The target is a pyridoxamine 5'-phosphate oxidase family protein from Actinomycetota.

Target sequence: MTDLDQQARDVLDSVRYVVLATLDEDGRPRTSPVYFTPDRYARLYWVSHPDTHHCANLRRDARASGVVFDSTRPPGQGEAVYVTGTAREVGAAELDAHVPVAFDPARGARRFEPEELSGDADLRLWVLELEDVEVHVPAGHPELGTGRDRRVPVDPRV

Starting minibinder sequence: MKLTRSLVREALNMAPGYEPEEILKMNKEEFKKYLKQVAIEMDASALFFFLIEEKPEELLKIAREIIKEDQ

Modelled complex:
């Protein structure tokens, strides 16, 4: 039996970047790749400079979507995972609770300490709380194919 | 490292209004400030900001090499 929840988990675990979609001030869509860490597949963490365009966009409109996929896979073998949720900066008072789960040495990410993400530091911790997760099911999928490509809702949370 | 050089090249391409001669004349601190501002305009990932802070002399050397090669 194909387990699409597990497929989403596997992609979120193996792929290092999510391409975020945010809205510029004039409503124009913007994409921004960020290096993320998933936490129990309920949220994605990343680190950014607060003056970048995607941070400014998210302060104005916290809604975001994103896609996670391995772009090196041959055509027709992509296992894209689509996420939608609400993003915010993690405040200094919350950092002790978030930092232990926001960085995973197995992903190759540099570990950050709270003082590196607050005060006079250049960078801040961000979180996207996931509200919807979908996986791509190709038209010719041997078990689930319907003759058309689909985005199927899943719940990878653990 | 190829990724570091690619990031610096992209930053140099994304910095409208700065002439190569201005960049060549920068000291380390001027270059850090310049490159952070360009990285913001690039919508750059946090790894580039950390490289700017941790290895500014290496990044400046790379920038100078790229500028001289393009001349």
């Amino acid at each position: 039996m194909t387990d699409l929840d597990q497929q989403a988990r596997d992609v979120l675990d193996s792929v290092r970047y999510v391409v975020l979609a945010t809205l510029d001030e004039d409503g124009r869509p913007r994409t921004s790749p960020v290096y993320f860490t998933p936490d129990r597949y309920a949220r994605l963490y990343w680190v950014s400079h607060p003056d970048t365009h995607h941070c400014a966009n998210l302060r104005r409109d916290a809604r975001a979507s994103g896609v996670v996929f391995d772009s090196t896979r041959p055509p027709g073998q992509g296992e894209a995972v689509y996420v939608t949720g609400t993003a915010r900066e993690v405040g200094a008072a919350e950092l002790d609770a978030h930092v232990p789960v926001a960085f995973d040495p197995a992903r190759g990410a540099r570990r950050f300490e709270p003082e590196e993400l607050s005060g006079d530091a250049d960078l801040r911790l961000w979180v996207l709380e996931l509200e919807d997760v979908e996986v791509h099911v190709p038209a010719g999928h041997p078990e689930l194919g319907t003759g058309r490509d689909r985005r199927v809702p899943v719940d990878p949370r653990v | 490292m190829k990724l570091t050089r690619s990031l610096v090249r992209e930053a140099l391409n994304m910095a409208p209004g700065y002439e190569p001669e201005e960049i060549l004349k920068m000291n380390k601190e001027e270059f850090k400030k310049y490159l952070k501002q360009v990285a913001i305009e690039m919508d750059a990932s946090a790894l580039f900001f950390f490289l700017i802070e941790e290895k500014p002399e290496e990044l400046l050397k790379i920038a100078r090499e790229i500028i001289k090669e393009d001349q």

All structures and binding effects here come from a computer model, not from measurement.

Mutant 1 changes the starting binder, the initial template, by A46L, F49I and F50N. In helix 4, Ala46 has no steady partner, while Phe49 and Phe50 rest on target Leu123 and Phe112, respectively. How does it fare?

Prediction: The combination is computed to be unfavorable. The binder cannot be placed reliably; losing two aromatic side chains may remove useful packing, but no single mutation can be blamed.

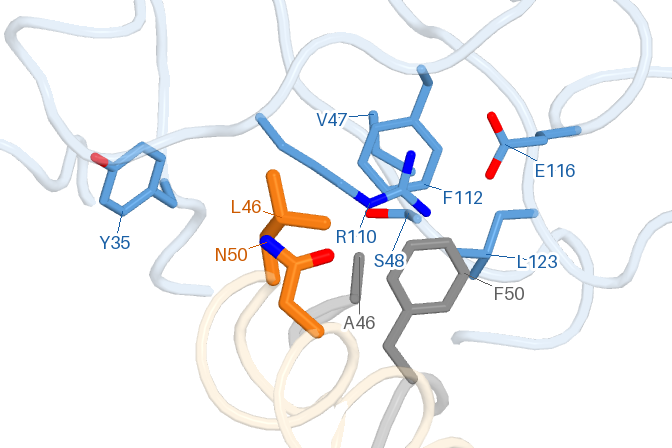
F50N and A46L near target Val47, Phe112 and Leu123, with old side chains gray, new ones orange and target residues blue. Here and below, any dashes link polar atoms that lie close in one sampled model; the text follows the consensus of the predictions, so the two can differ.

What happens in mutant 2, where F50L alone replaces the ring lying against target Phe112?

Prediction: Predicted affinity increases greatly, and this mutant becomes the template. The binder shifts, and Leu50 meets target Arg110, Phe112 and Leu123. A smaller, branched hydrophobic side chain probably lets helix 4 settle better against this patch.

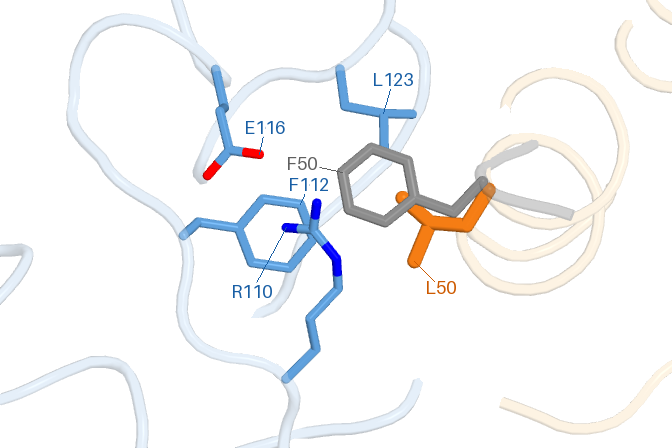
F50L with target Arg110, Phe112, Glu116 and Leu123.

Mutant 3 combines K36H and A46F. Lys36, in helix 3, forms a salt bridge with target Asp122, and Ala46 now touches target Val47 and Leu123. What is the effect?

Prediction: The pair is computed to be strongly unfavorable. His36 lies against target His49, and Phe46 adds a contact with target Phe112. The lost salt bridge, crowding by the new phenyl ring, or both may be responsible.

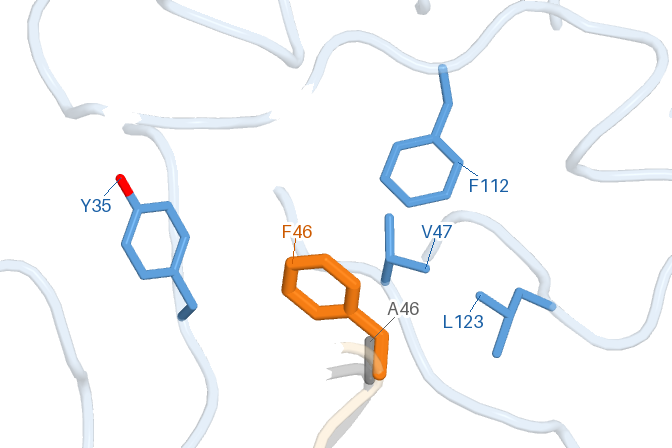
A46F among target Tyr35, Val47, Phe112 and Leu123.

Binder Glu54, in helix 4, pairs with the positive charge of target Arg110. How does mutant 4, E54F, compare?

Prediction: Predicted affinity decreases sharply, and no dependable binding mode emerges. Phenylalanine cannot form the salt bridge, which suggests that the charge pair helps position the helix.

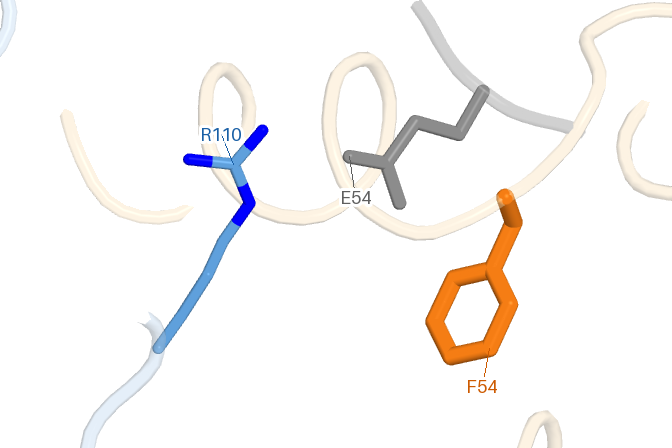
E54F laid onto the template's pose beside target Arg110.

Mutant 5 carries I40M, D43V and E53S. Ile40 touches target His49 and Asp51, and Glu53 sits near the similarly charged target Asp122. Loop residue Asp43 forms a salt bridge with target Arg30 and hydrogen bonds to target Ser32, His54 and the His53 and His54 backbone. What follows?

Prediction: These mutations are computed to be highly unfavorable, leaving the binder's placement uncertain. Valine cannot reproduce the polar network of Asp43, a loss that plausibly outweighs any relief of repulsion by E53S.

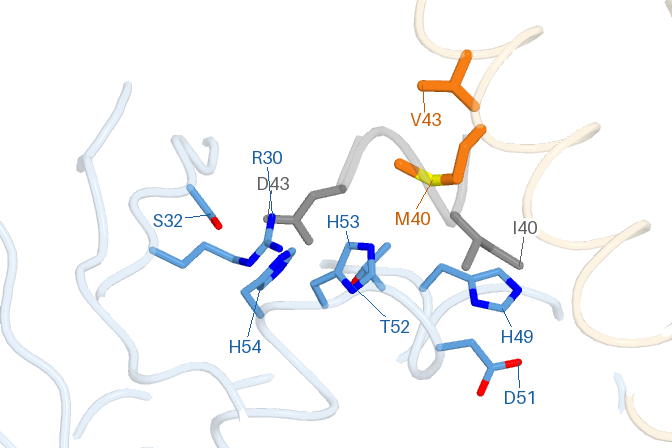
D43V and I40M overlaid on the template's pose, near target Arg30, Ser32, His49 and His54.

The backbone of binder Glu41 hydrogen bonds to target His53, and loop residue Ala44 grazes target Thr52 and His54. What do E41G and A44K do in mutant 6?

Prediction: There is a large decrease in predicted affinity, with no convincing arrangement of the complex. Glycine may loosen the end of helix 3, and lysine may be too long for the space around Ala44.

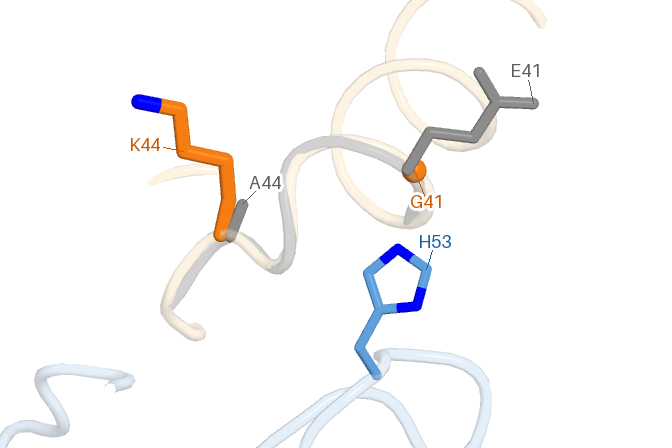
A44K and E41G with target His53.

Binder Phe49 nestles against target His49, Thr52 and Leu123. What does F49L bring in mutant 7?

Prediction: Leucine is computed to be very unfavorable here, and the model finds no reliable fit. Hydrophobicity alone seems insufficient; the broad ring may be needed to span these residues.

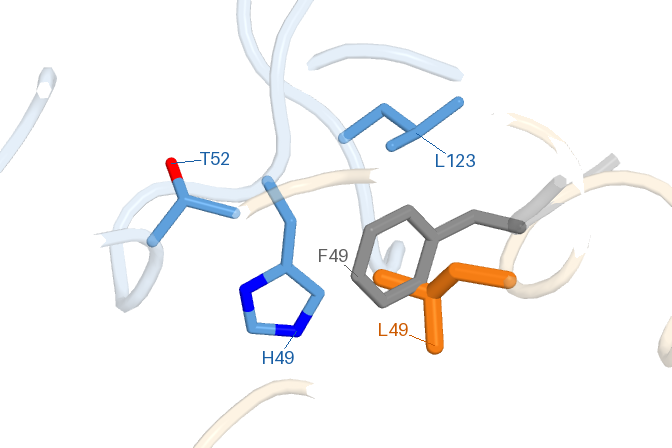
F49L superimposed on the template's pose, with target His49, Thr52 and Leu123.

Mutant 8 introduces L3V in a loop and V38A in helix 3. Neither original residue consistently touches the target. Does anything change?

Prediction: Predicted affinity increases, and both mutations join the template. The new residues also lack steady contacts, so the interface does not explain the gain.

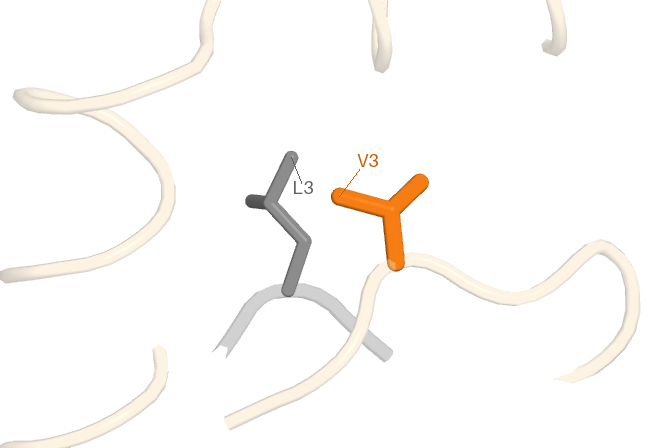
L3V, with no target residue close enough to draw.

Mutant 9 makes E41R, D43I and A44L. Glu41 bonds through its backbone to target His53, Asp43 engages target Arg30, Ser32, His53 and His54, and Ala44 brushes target Thr52 and His54. What is the result?

Prediction: The set is computed to be strongly unfavorable, and the binder finds no clear position. As with valine, a nonpolar replacement for Asp43 is a likely cause, although the other mutations may contribute.

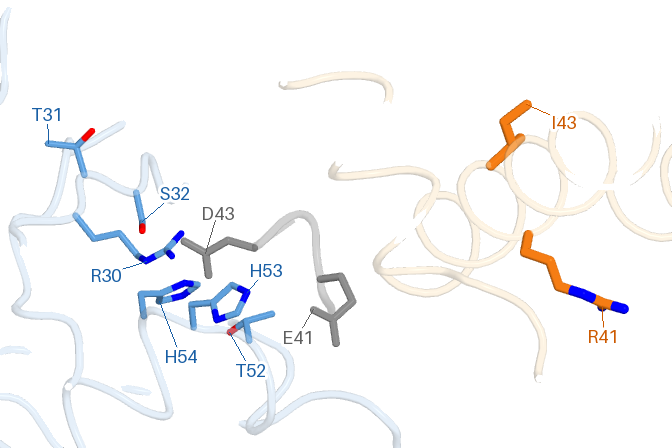
D43I and E41R laid onto the template's pose, near target Arg30, Ser32, His53 and His54.

In mutant 10, F49M puts a flexible chain where the ring meets target His49, Thr52 and Leu123. How does methionine perform?

Prediction: Predicted affinity decreases steeply. Met49 still reaches target His49 and Leu123 but misses Thr52. Together with F49L, this suggests a preference for the flat shape of phenylalanine.

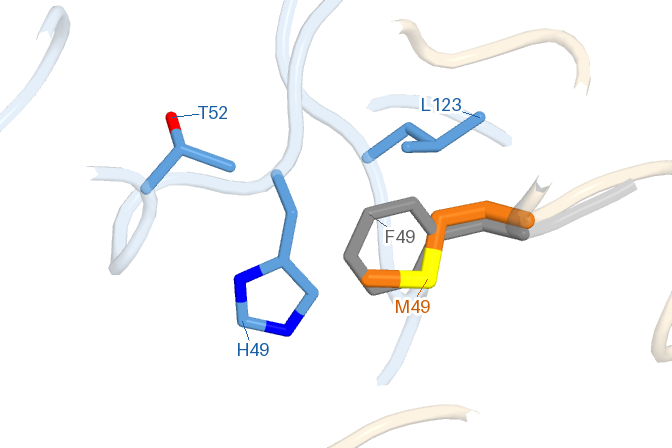
F49M against target His49, Thr52 and Leu123.

Mutant 11 has E41S, A44Y and L50V. Glu41 makes the backbone bond to target His53, Ala44 skims target Thr52 and His54, and Leu50 contacts target Arg110, Phe112 and Leu123. Which way does it go?

Prediction: The computed effect is highly unfavorable, and no trustworthy complex results. Tyrosine may crowd the loop and valine may fall short of the target, though these effects cannot be separated.

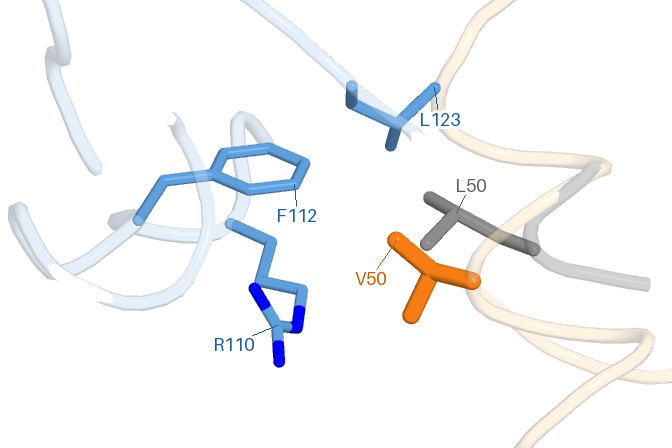
L50V with target Arg110, Phe112 and Leu123.

Along binder helix 3, Lys36 pairs with target Asp122, Ile40 rests on target His49 and Asp51, and Glu41 bonds to target His53. What comes of K36H, I40H and E41N in mutant 12?

Prediction: Predicted affinity decreases greatly, and the binding geometry is unresolved. Giving up a salt bridge and a nonpolar contact together could weaken this helix's hold.

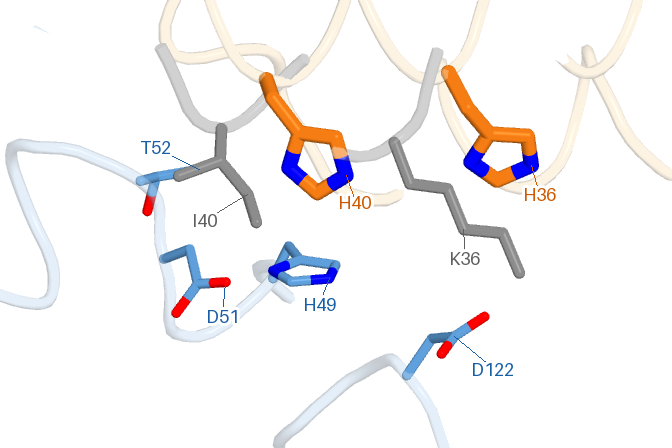
I40H and K36H near target His49, Asp51, Thr52 and Asp122.

Mutant 13 applies V3I and G17D to two loop residues without steady target partners. What is expected?

Prediction: Predicted affinity is essentially unchanged, and the template is kept. Neither new residue engages the target, which may be why both are tolerated.

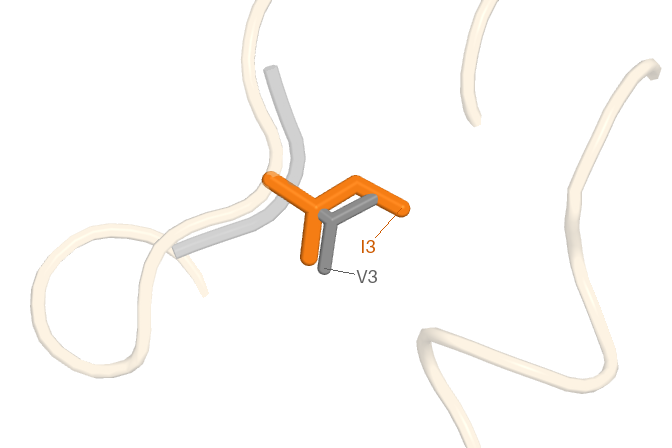
V3I, with no target residue near enough to show.

Mutant 14 joins I40Y, F49L and L50A. Ile40 touches target His49 and Asp51, while Phe49 and Leu50 together cover target His49, Thr52, Arg110, Phe112 and Leu123. How does it compare?

Prediction: The trio is computed to be very unfavorable, with no credible placement. F49L was already costly alone, so the roles of the other two remain unclear.

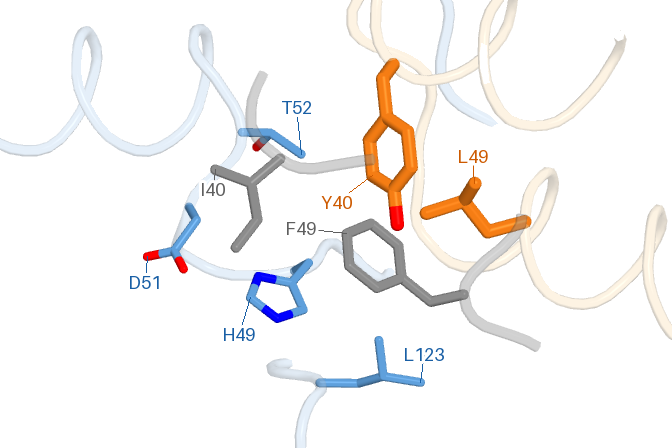
F49L and I40Y with target His49, Asp51, Thr52 and Leu123.

Mutant 15, D43E, keeps the charge but lengthens the side chain that engages target Arg30, Ser32, His53 and His54. What does the extra carbon do?

Prediction: A large decrease in predicted affinity follows. Glu43 retains the salt bridge and most hydrogen bonds but loses the one to the target's His53 backbone. Binder Glu41 trades its backbone bond for another hydrogen bond to His53, and Phe49 leaves target Thr52. The site apparently depends on length as well as charge.

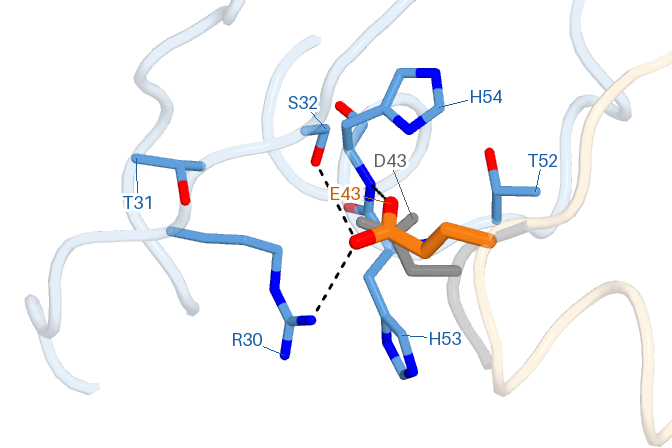
D43E among target Arg30, Ser32, His53 and His54.

In mutant 16, L50G removes the side chain lying against target Arg110, Phe112 and Leu123. What is the outcome?

Prediction: Glycine is computed to be unfavorable. It makes no lasting target contact, so lost packing and a more flexible helix are plausible causes.

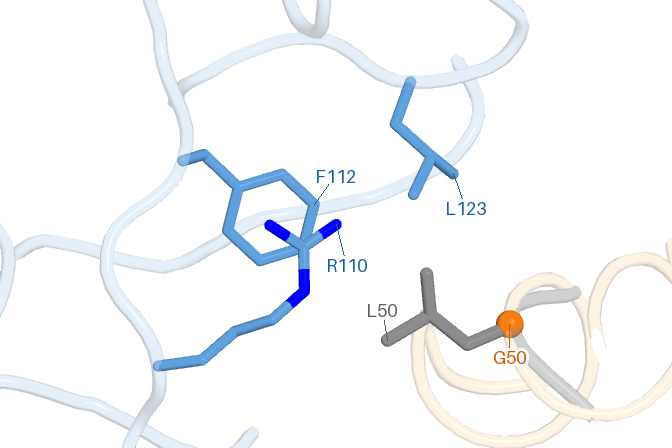
L50G beside target Arg110, Phe112 and Leu123.

Mutant 17 combines Q37K, L47D and L50M. Gln37 has no steady partner, Leu47 in helix 4 only grazes target Tyr17, and Leu50 meets target Arg110, Phe112 and Leu123. How does it fare?

Prediction: Predicted affinity increases, and all three mutations enter the template. Asp47 hydrogen bonds to target Tyr17, Met50 touches only Phe112, and Lys37 has no steady contact. Binder Ala46 loses target Leu123. The new hydrogen bond may offset the reduced packing, but no mutant isolates it.

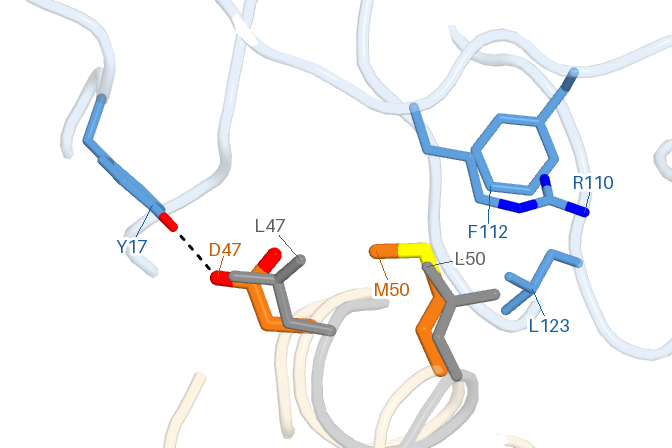
L50M and L47D with target Tyr17, Arg110, Phe112 and Leu123.

Mutant 17 is the best design overall, with predicted affinity far above the start and a confidently modelled interface. It differs from the start by L3V, Q37K, V38A, L47D and F50M.

Final sequence: MKVTRSLVREALNMAPGYEPEEILKMNKEEFKKYLKKAAIEMDASADFFMLIEEKPEELLKIAREIIKEDQ

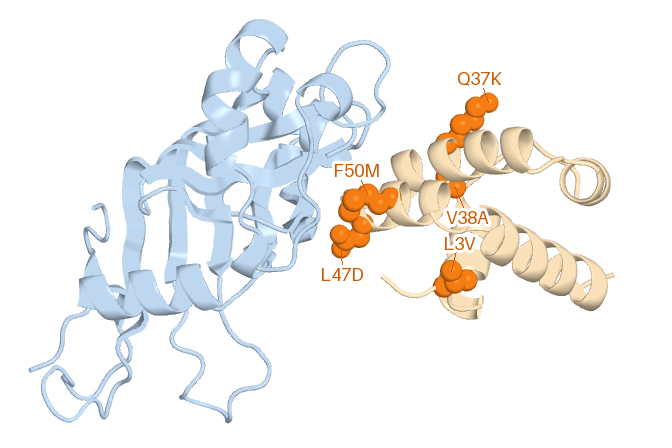
The final complex, with the target pale blue, the binder pale orange and side chains that differ from the start as orange spheres.

The predictions favor a binder with aspartate at position 43, facing target Arg30, Ser32, His53 and His54, and phenylalanine at 49, across target His49, Thr52 and Leu123. They also favor glutamate at 54, which paired with target Arg110 where it was tested, and a nonaromatic hydrophobic residue at 50 against target Phe112: leucine, or methionine in the final combination.

Support is less direct for binder Lys36 opposite target Asp122, Ile40 against target His49 and Asp51, Glu41 bonding through its backbone to target His53, Asp47 beside target Tyr17, and alanines at 44 and 46, since these changed only in groups. The predictions argue against even conservative replacement of Asp43 or Phe49, against stripping the side chain from position 50 and, more tentatively, against bulk at 44 or 46.